Student: The target is a bacterial DUF4258 domain-containing protein.

Its sequence is: MDLEIYQKLCSKSKILWTQHCLQRMQERDISRADVKNGIATGEIIEDYPEDYPNPSCLIFGYNVNGQILHIVAGCDNINIYIITAYYPDTKKFEDDLKTRRKR

The starting nanobody is: QVQLQESGGGLVQPGGSLRLSCAASGYGFSSYQLNWVRQAPGEGREWVSGISVVFDGSYYADSVKGRFTIARDNVKNTLYLLMDSLKSDDTAVYYCARRDYEDPSSDYYDYWGQGTQVTVSS

Predicted structure:
């Protein structure tokens, strides 16, 4: 996955917001602006090349207030689509919130 | 706790058909990606088919498109794989596997069944 493609499509508003992601964002008090800023400021920390309909990735970034945000997104090279977004914690990630703890 | 149990495998001739079932116990399928993954002897795992609740669709590996059909029954908490026009290359252990799309990981699947053997031979 190439983060530059995600950032380019995001800047052009080529974003498909899944019904699932919008519901989760509402529950978690995450705005569309938070997700866009997360992508713009972010880096890919995990790849999911076997995801369908298209490969997806986990993006580490920052919301509009500077808080760390995780975004799961896929890309078909025309649009990015947001699968979900959440605020990570140290149960599943190391203190840097980038490195997944082993199971 | 979640448990997945596959059934319906067996020995079949080329060109034959089988239906695999995966019964889930615990909480239901509706919040997760549900997949069939197979592994032939001496080979790595190969994703076969999956259902996405996020995109409300069924997806297939190129090797099985047009021959296999995935379906789910949320009332019975059961995932199915209808396999038609079976070939010797389809011989494998078939696993039902669950992916949590809210917290995916590099391992992809958080729960696996024990597998069911499909053998296609004359």

Tutor: Every structure and binding effect here is computed, and none is measured.

Student: The first step is L34M, in CDR1, where Leu34 only grazes the target's Tyr52. What happens?

Tutor: The prediction is level, so the start remains the incumbent. Methionine also just grazes that ring, which may be why either hydrophobic residue serves.

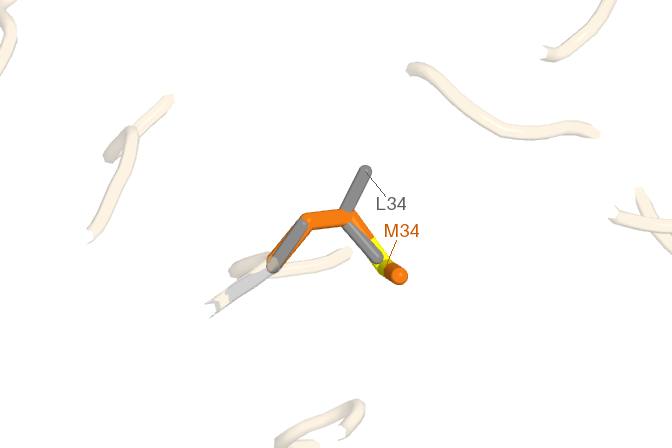
L34M is shown with the old side chain gray and the new one orange; target residues, blue in other close-ups, are too distant to appear. Dashes in these pictures mark polar contacts in a single prediction; the description keeps to bonds found in a majority of the models.

Student: And Q33I? Gln33 rests against the target's Tyr52.

Tutor: It comes out behind. The binder cannot be placed reliably, so contacts offer no explanation; perhaps a branched, nonpolar side chain fits poorly here.

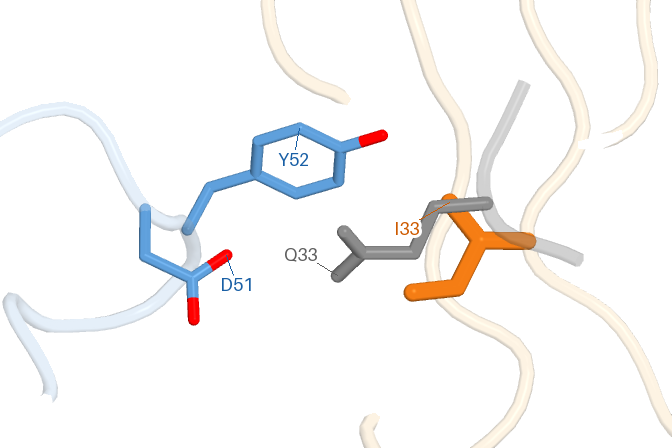
Q33I is shown with target Asp51 and Tyr52.

Student: Y108W alters CDR3, where Tyr108 lies against target Tyr48 and Glu50 and hydrogen-bonds to the latter's backbone.

Tutor: By the score, it ties. Tryptophan meets target Tyr48 and Asp51, and Asp51 gains hydrogen bonds from binder Gln33 and Tyr101 while losing its salt bridge to binder Arg99. Gains and losses may cancel.

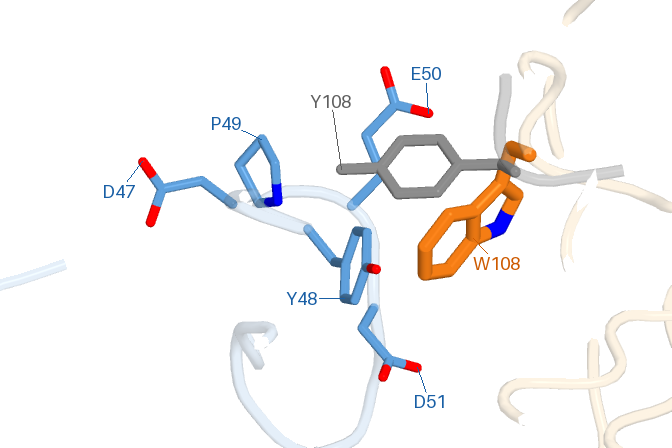
Y108W is shown with target Tyr48, Glu50 and Asp51.

Student: What about S105K? Ser105, in CDR3, touches the target's Arg100.

Tutor: It is computed to be neutral. Lysine merely brushes target Glu46, Tyr48 and Arg100, so its charge apparently finds no firm partner.

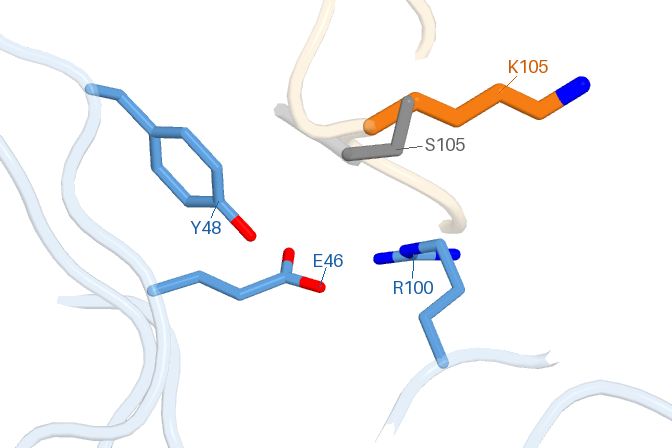
S105K is shown with target Glu46, Tyr48 and Arg100.

Student: G50I/Y59M changes CDR2. Gly50 skims target Tyr52, while Tyr59 leans on that residue and the adjoining Pro53.

Tutor: The pair is far inferior by the score, with no dependable pose. Crowding at position 50 or losing the aromatic ring could be responsible; this step cannot separate them.

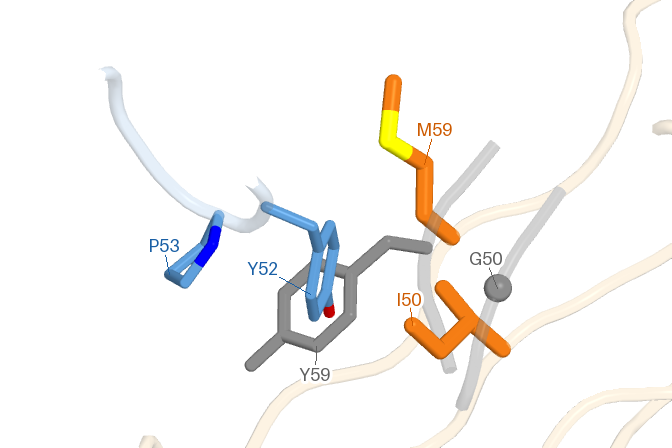
G50I/Y59M is shown with target Tyr52 and Pro53.

Student: Y101N replaces a CDR3 ring that sits against target Ile83.

Tutor: It comes out even. Asparagine hardly reaches Ile83, suggesting that this hydrophobic contact contributes little in the current pose.

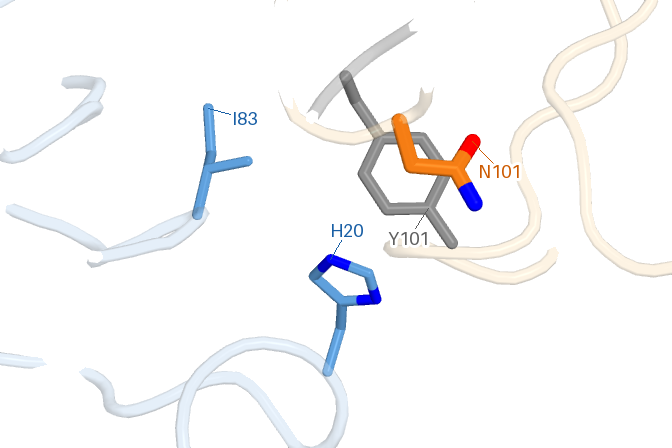
Y101N is shown with target His20 and Ile83.

Student: And E102D? CDR3's Glu102 hydrogen-bonds to the target's His20 and Thr84, touches its Arg24 and forms a salt bridge with its Arg28.

Tutor: The score hardly moves. Aspartate keeps those partners and adds a bridge to Arg24, though binder Asp103 loses its bridge to target Arg100. Either acid seems to suit this basic helical patch.

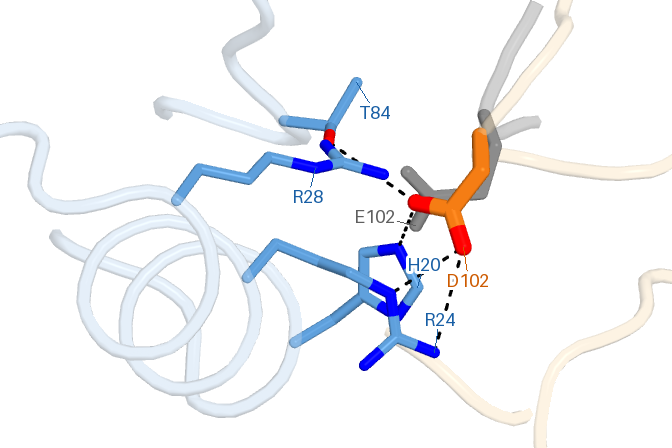
E102D is shown with target His20, Arg24, Arg28 and Thr84.

Student: Y108L removes the ring lying against target Tyr48 and Glu50.

Tutor: The prediction is a draw. Leucine loses the hydrogen bond and only brushes Glu50, while binder Val54 picks up target Ile83. The ring looks dispensable in this pose.

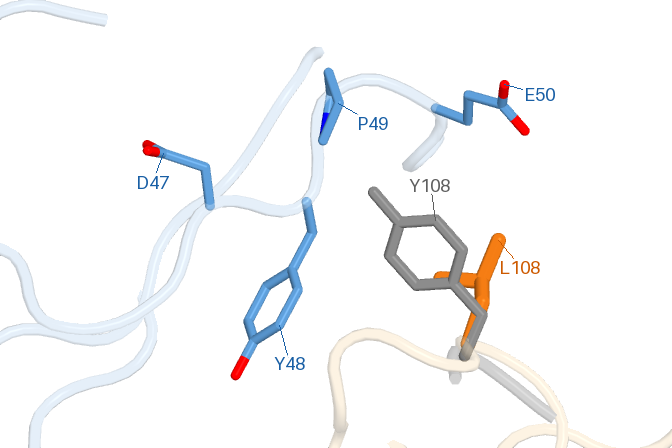
Y108L is shown with target Tyr48, Pro49 and Glu50.

Student: How does G50P fare, at the glycine skimming target Tyr52?

Tutor: It is computed to be strongly unfavorable, and no convincing complex emerges. As with isoleucine, there may be too little room, or the backbone may need glycine's flexibility.

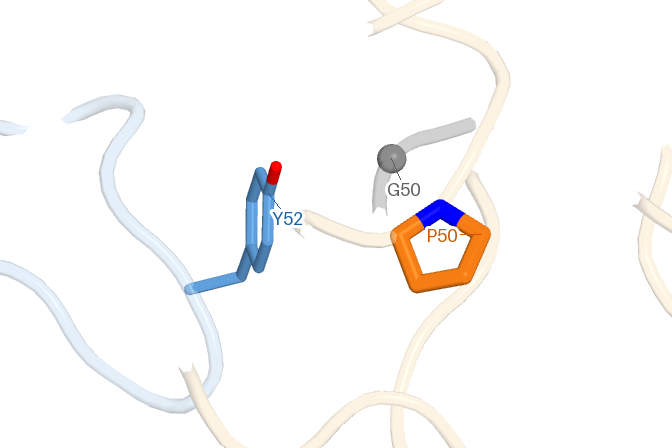
G50P is overlaid on the incumbent's pose beside target Tyr52.

Student: Q33S/R99G shortens Gln33, which touches target Tyr52, and CDR3's Arg99, which pairs with target Asp51.

Tutor: That falls far behind, and the binder's placement is uncertain. Losing the salt bridge or loosening CDR3 could explain it, but neither swap is isolated.

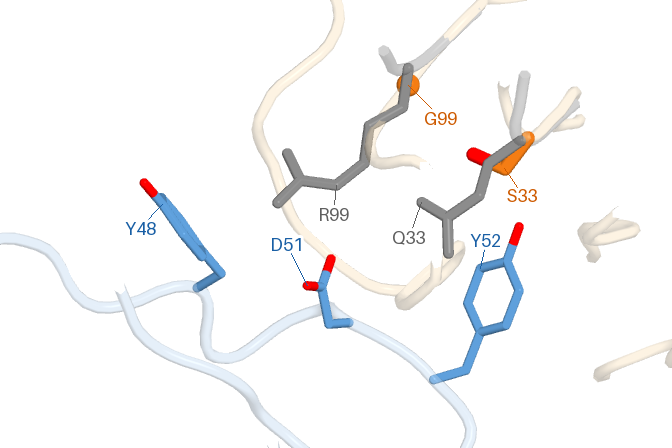
Q33S/R99G is overlaid on the incumbent's pose with target Tyr48, Asp51 and Tyr52.

Student: In G28T/D103E, CDR1's Gly28 has no lasting contact, while CDR3's Asp103 bridges to target Lys92 and Arg100.

Tutor: It is level with the start, still our incumbent. Thr28 stays unengaged, and Glu103 keeps the Lys92 bridge but not the Arg100 one, which therefore seems expendable.

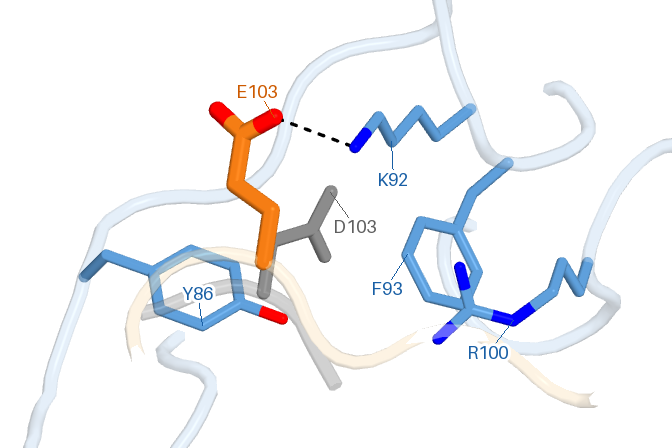
D103E is shown with target Tyr86, Lys92, Phe93 and Arg100.

Student: What of Q33S/L34M? Gln33 rests on target Tyr52, and Leu34 grazes it.

Tutor: This comes out ahead and becomes the incumbent. Both new residues touch Tyr52 only lightly; binder Ser52 leaves it, and binder Val54 gains target Ile83. Since L34M alone is neutral, the small, polar serine probably helps, though it may need the methionine.

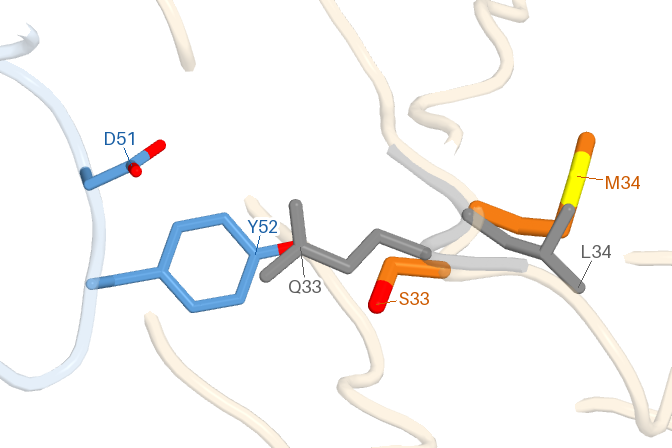
Q33S/L34M is shown with target Asp51 and Tyr52.

Student: R99W/D110E changes Arg99, paired with target Asp51, and CDR3's Asp110, at the edge of target Arg103.

Tutor: By the score it is far inferior. The pose shifts, Trp99 settles against target Tyr52, Glu110 has no stable partner, and binder Asp103 loses target Lys92. Tryptophan cannot replace a charge pair, but either swap could be at fault.

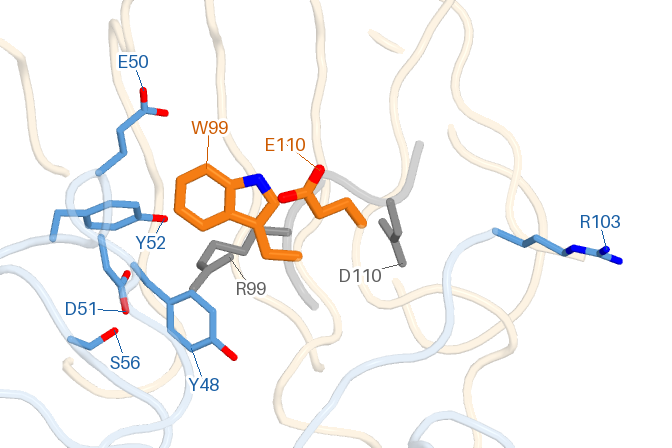
R99W/D110E is shown with target Asp51, Tyr52 and Arg103.

Student: And D110N, at that same aspartate near target Arg103?

Tutor: It is computed to be strongly favorable and joins Q33S/L34M in the incumbent. Asn110 still only brushes Arg103, but the pose shifts: the binder's framework Arg45 bridges to target Glu50, its Ser52 regains target Tyr52, and its Val53 replaces Val54 against target His20. Removing the charge may let CDR3 rearrange; the local contact does not explain the gain.

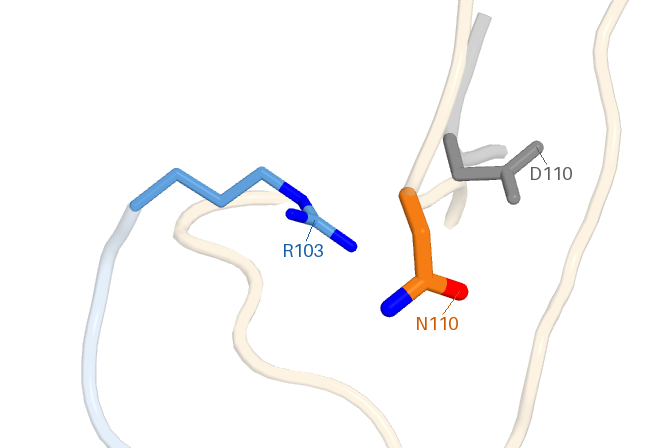
D110N is shown with target Arg103.

Student: What about R99Q? Arg99 now bridges to the target's Glu46 and hydrogen-bonds to its Tyr48, though close to its like-charged Arg100.

Tutor: The swap lands far behind. Glutamine hydrogen-bonds to target Asp51, but the bridges to target Glu46 and Glu50 disappear. A long, positive side chain seems to suit this acidic stretch despite any repulsion.

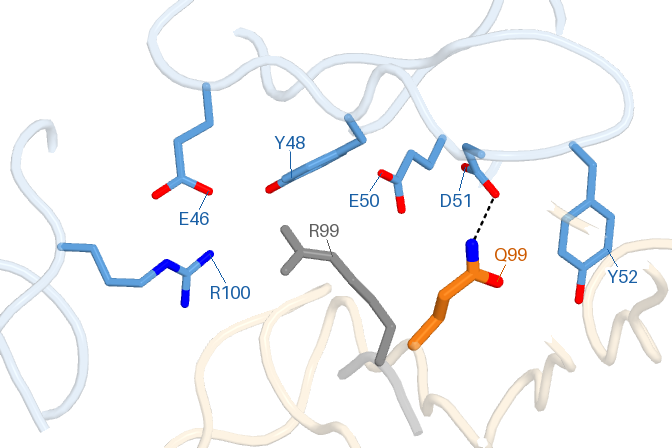
R99Q is shown with target Glu46, Tyr48, Asp51 and Arg100.

Student: I51V trims a CDR2 residue in marginal contact with target Tyr52.

Tutor: It is computed to make little difference, so the incumbent stays. Valine's contact is equally marginal, and its similar branched shape probably fills the same role.

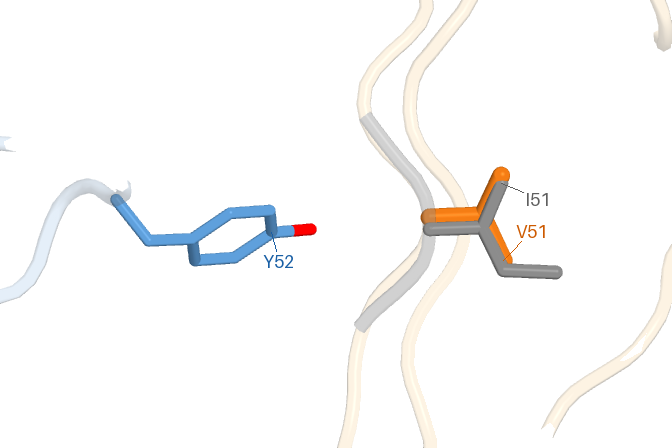
I51V is shown with target Tyr52.

Student: And S105Y? Ser105 now shares a backbone-to-backbone hydrogen bond with target Arg101.

Tutor: That is inferior by the score. Tyrosine lies against target Arg100 instead, while binder Ser106 loses target Lys102 and binder Arg45 loses target Glu50. The bulk may displace the loop; lysine's neutral result belongs to the earlier pose.

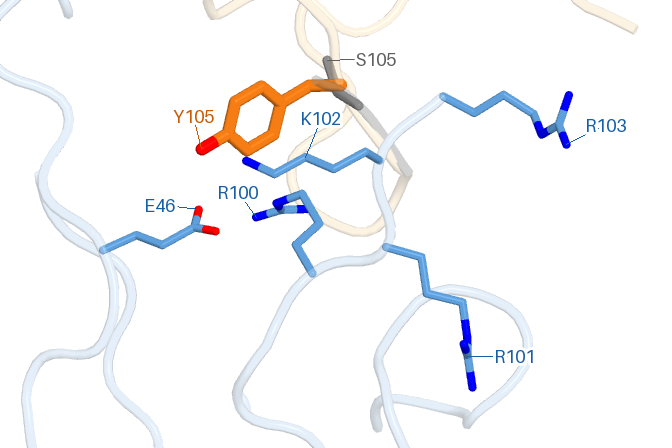
S105Y is shown with target Arg100, Arg101 and Lys102.

Student: Y109Q replaces a CDR3 tyrosine that scarcely reaches target Glu50.

Tutor: The prediction puts it far behind. Glutamine holds no steady contact, binder Arg45 and Ser52 lose their partners, and binder Arg99 loses its hydrogen bond to target Tyr48 while gaining a bridge to target Asp51. The ring may support the loop's shape.

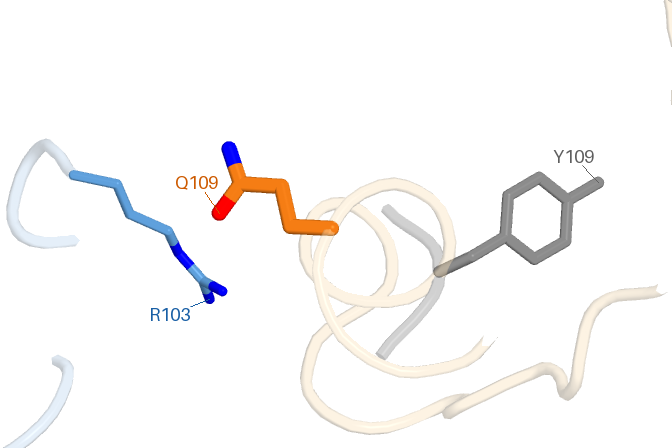
Y109Q is shown near target Arg103, with the old binder overlaid on the new pose.

Student: S52I/N110E changes CDR2's Ser52, against target Tyr52, and Asn110, which brushes target Arg103.

Tutor: It is computed to be highly unfavorable, with no trustworthy pose. Isoleucine may crowd Tyr52, or restoring an acid at position 110 may undo the earlier gain; their effects cannot be separated.

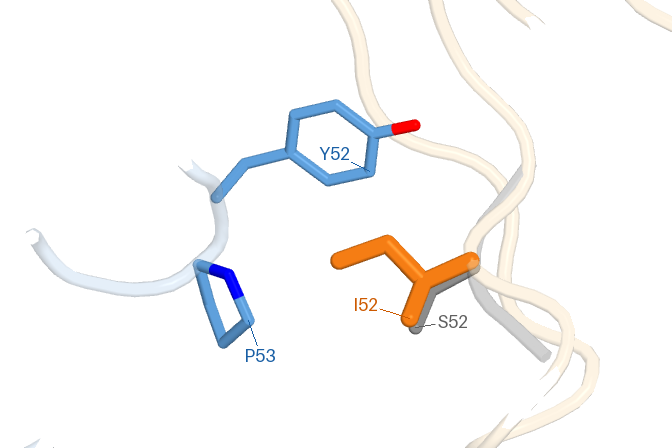
S52I is overlaid on the incumbent's pose with target Tyr52 and Pro53.

Student: Which design ranks highest overall?

Tutor: Q33S/L34M/D110N comes out far ahead of the start, with a moderately confident predicted interface.

Its sequence is: QVQLQESGGGLVQPGGSLRLSCAASGYGFSSYSMNWVRQAPGEGREWVSGISVVFDGSYYADSVKGRFTIARDNVKNTLYLLMDSLKSDDTAVYYCARRDYEDPSSDYYNYWGQGTQVTVSS

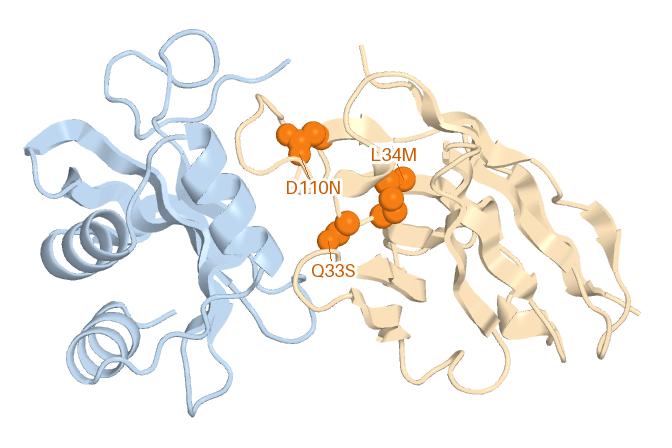
The whole complex is shown with the target pale blue, the binder pale orange and the Q33S/L34M/D110N side chains as orange spheres.

Student: So what does this target want from a binder?

Tutor: The predictions favor surrounding the target's Tyr52 with the binder's aromatic Trp47 and Tyr59 and polar Asn35 and Ser52, with glycine at position 50 and a small Ser33 alongside Met34.

In CDR3, they favor a positive Arg99 facing target Glu46, and acids at 102 and 103 facing target Arg24, Arg28 and Lys92. Binder Tyr101 and Tyr108 cover target Tyr48 and Asp51 in the final model, though their tolerance of swaps is known only for the earlier pose. A neutral Asn110 and an aromatic Tyr109 are preferred despite little direct contact.

They disfavor replacing binder Gly50, Arg99 or Tyr109, putting isoleucine at 33 or tyrosine at 105, and probably any acid at 110.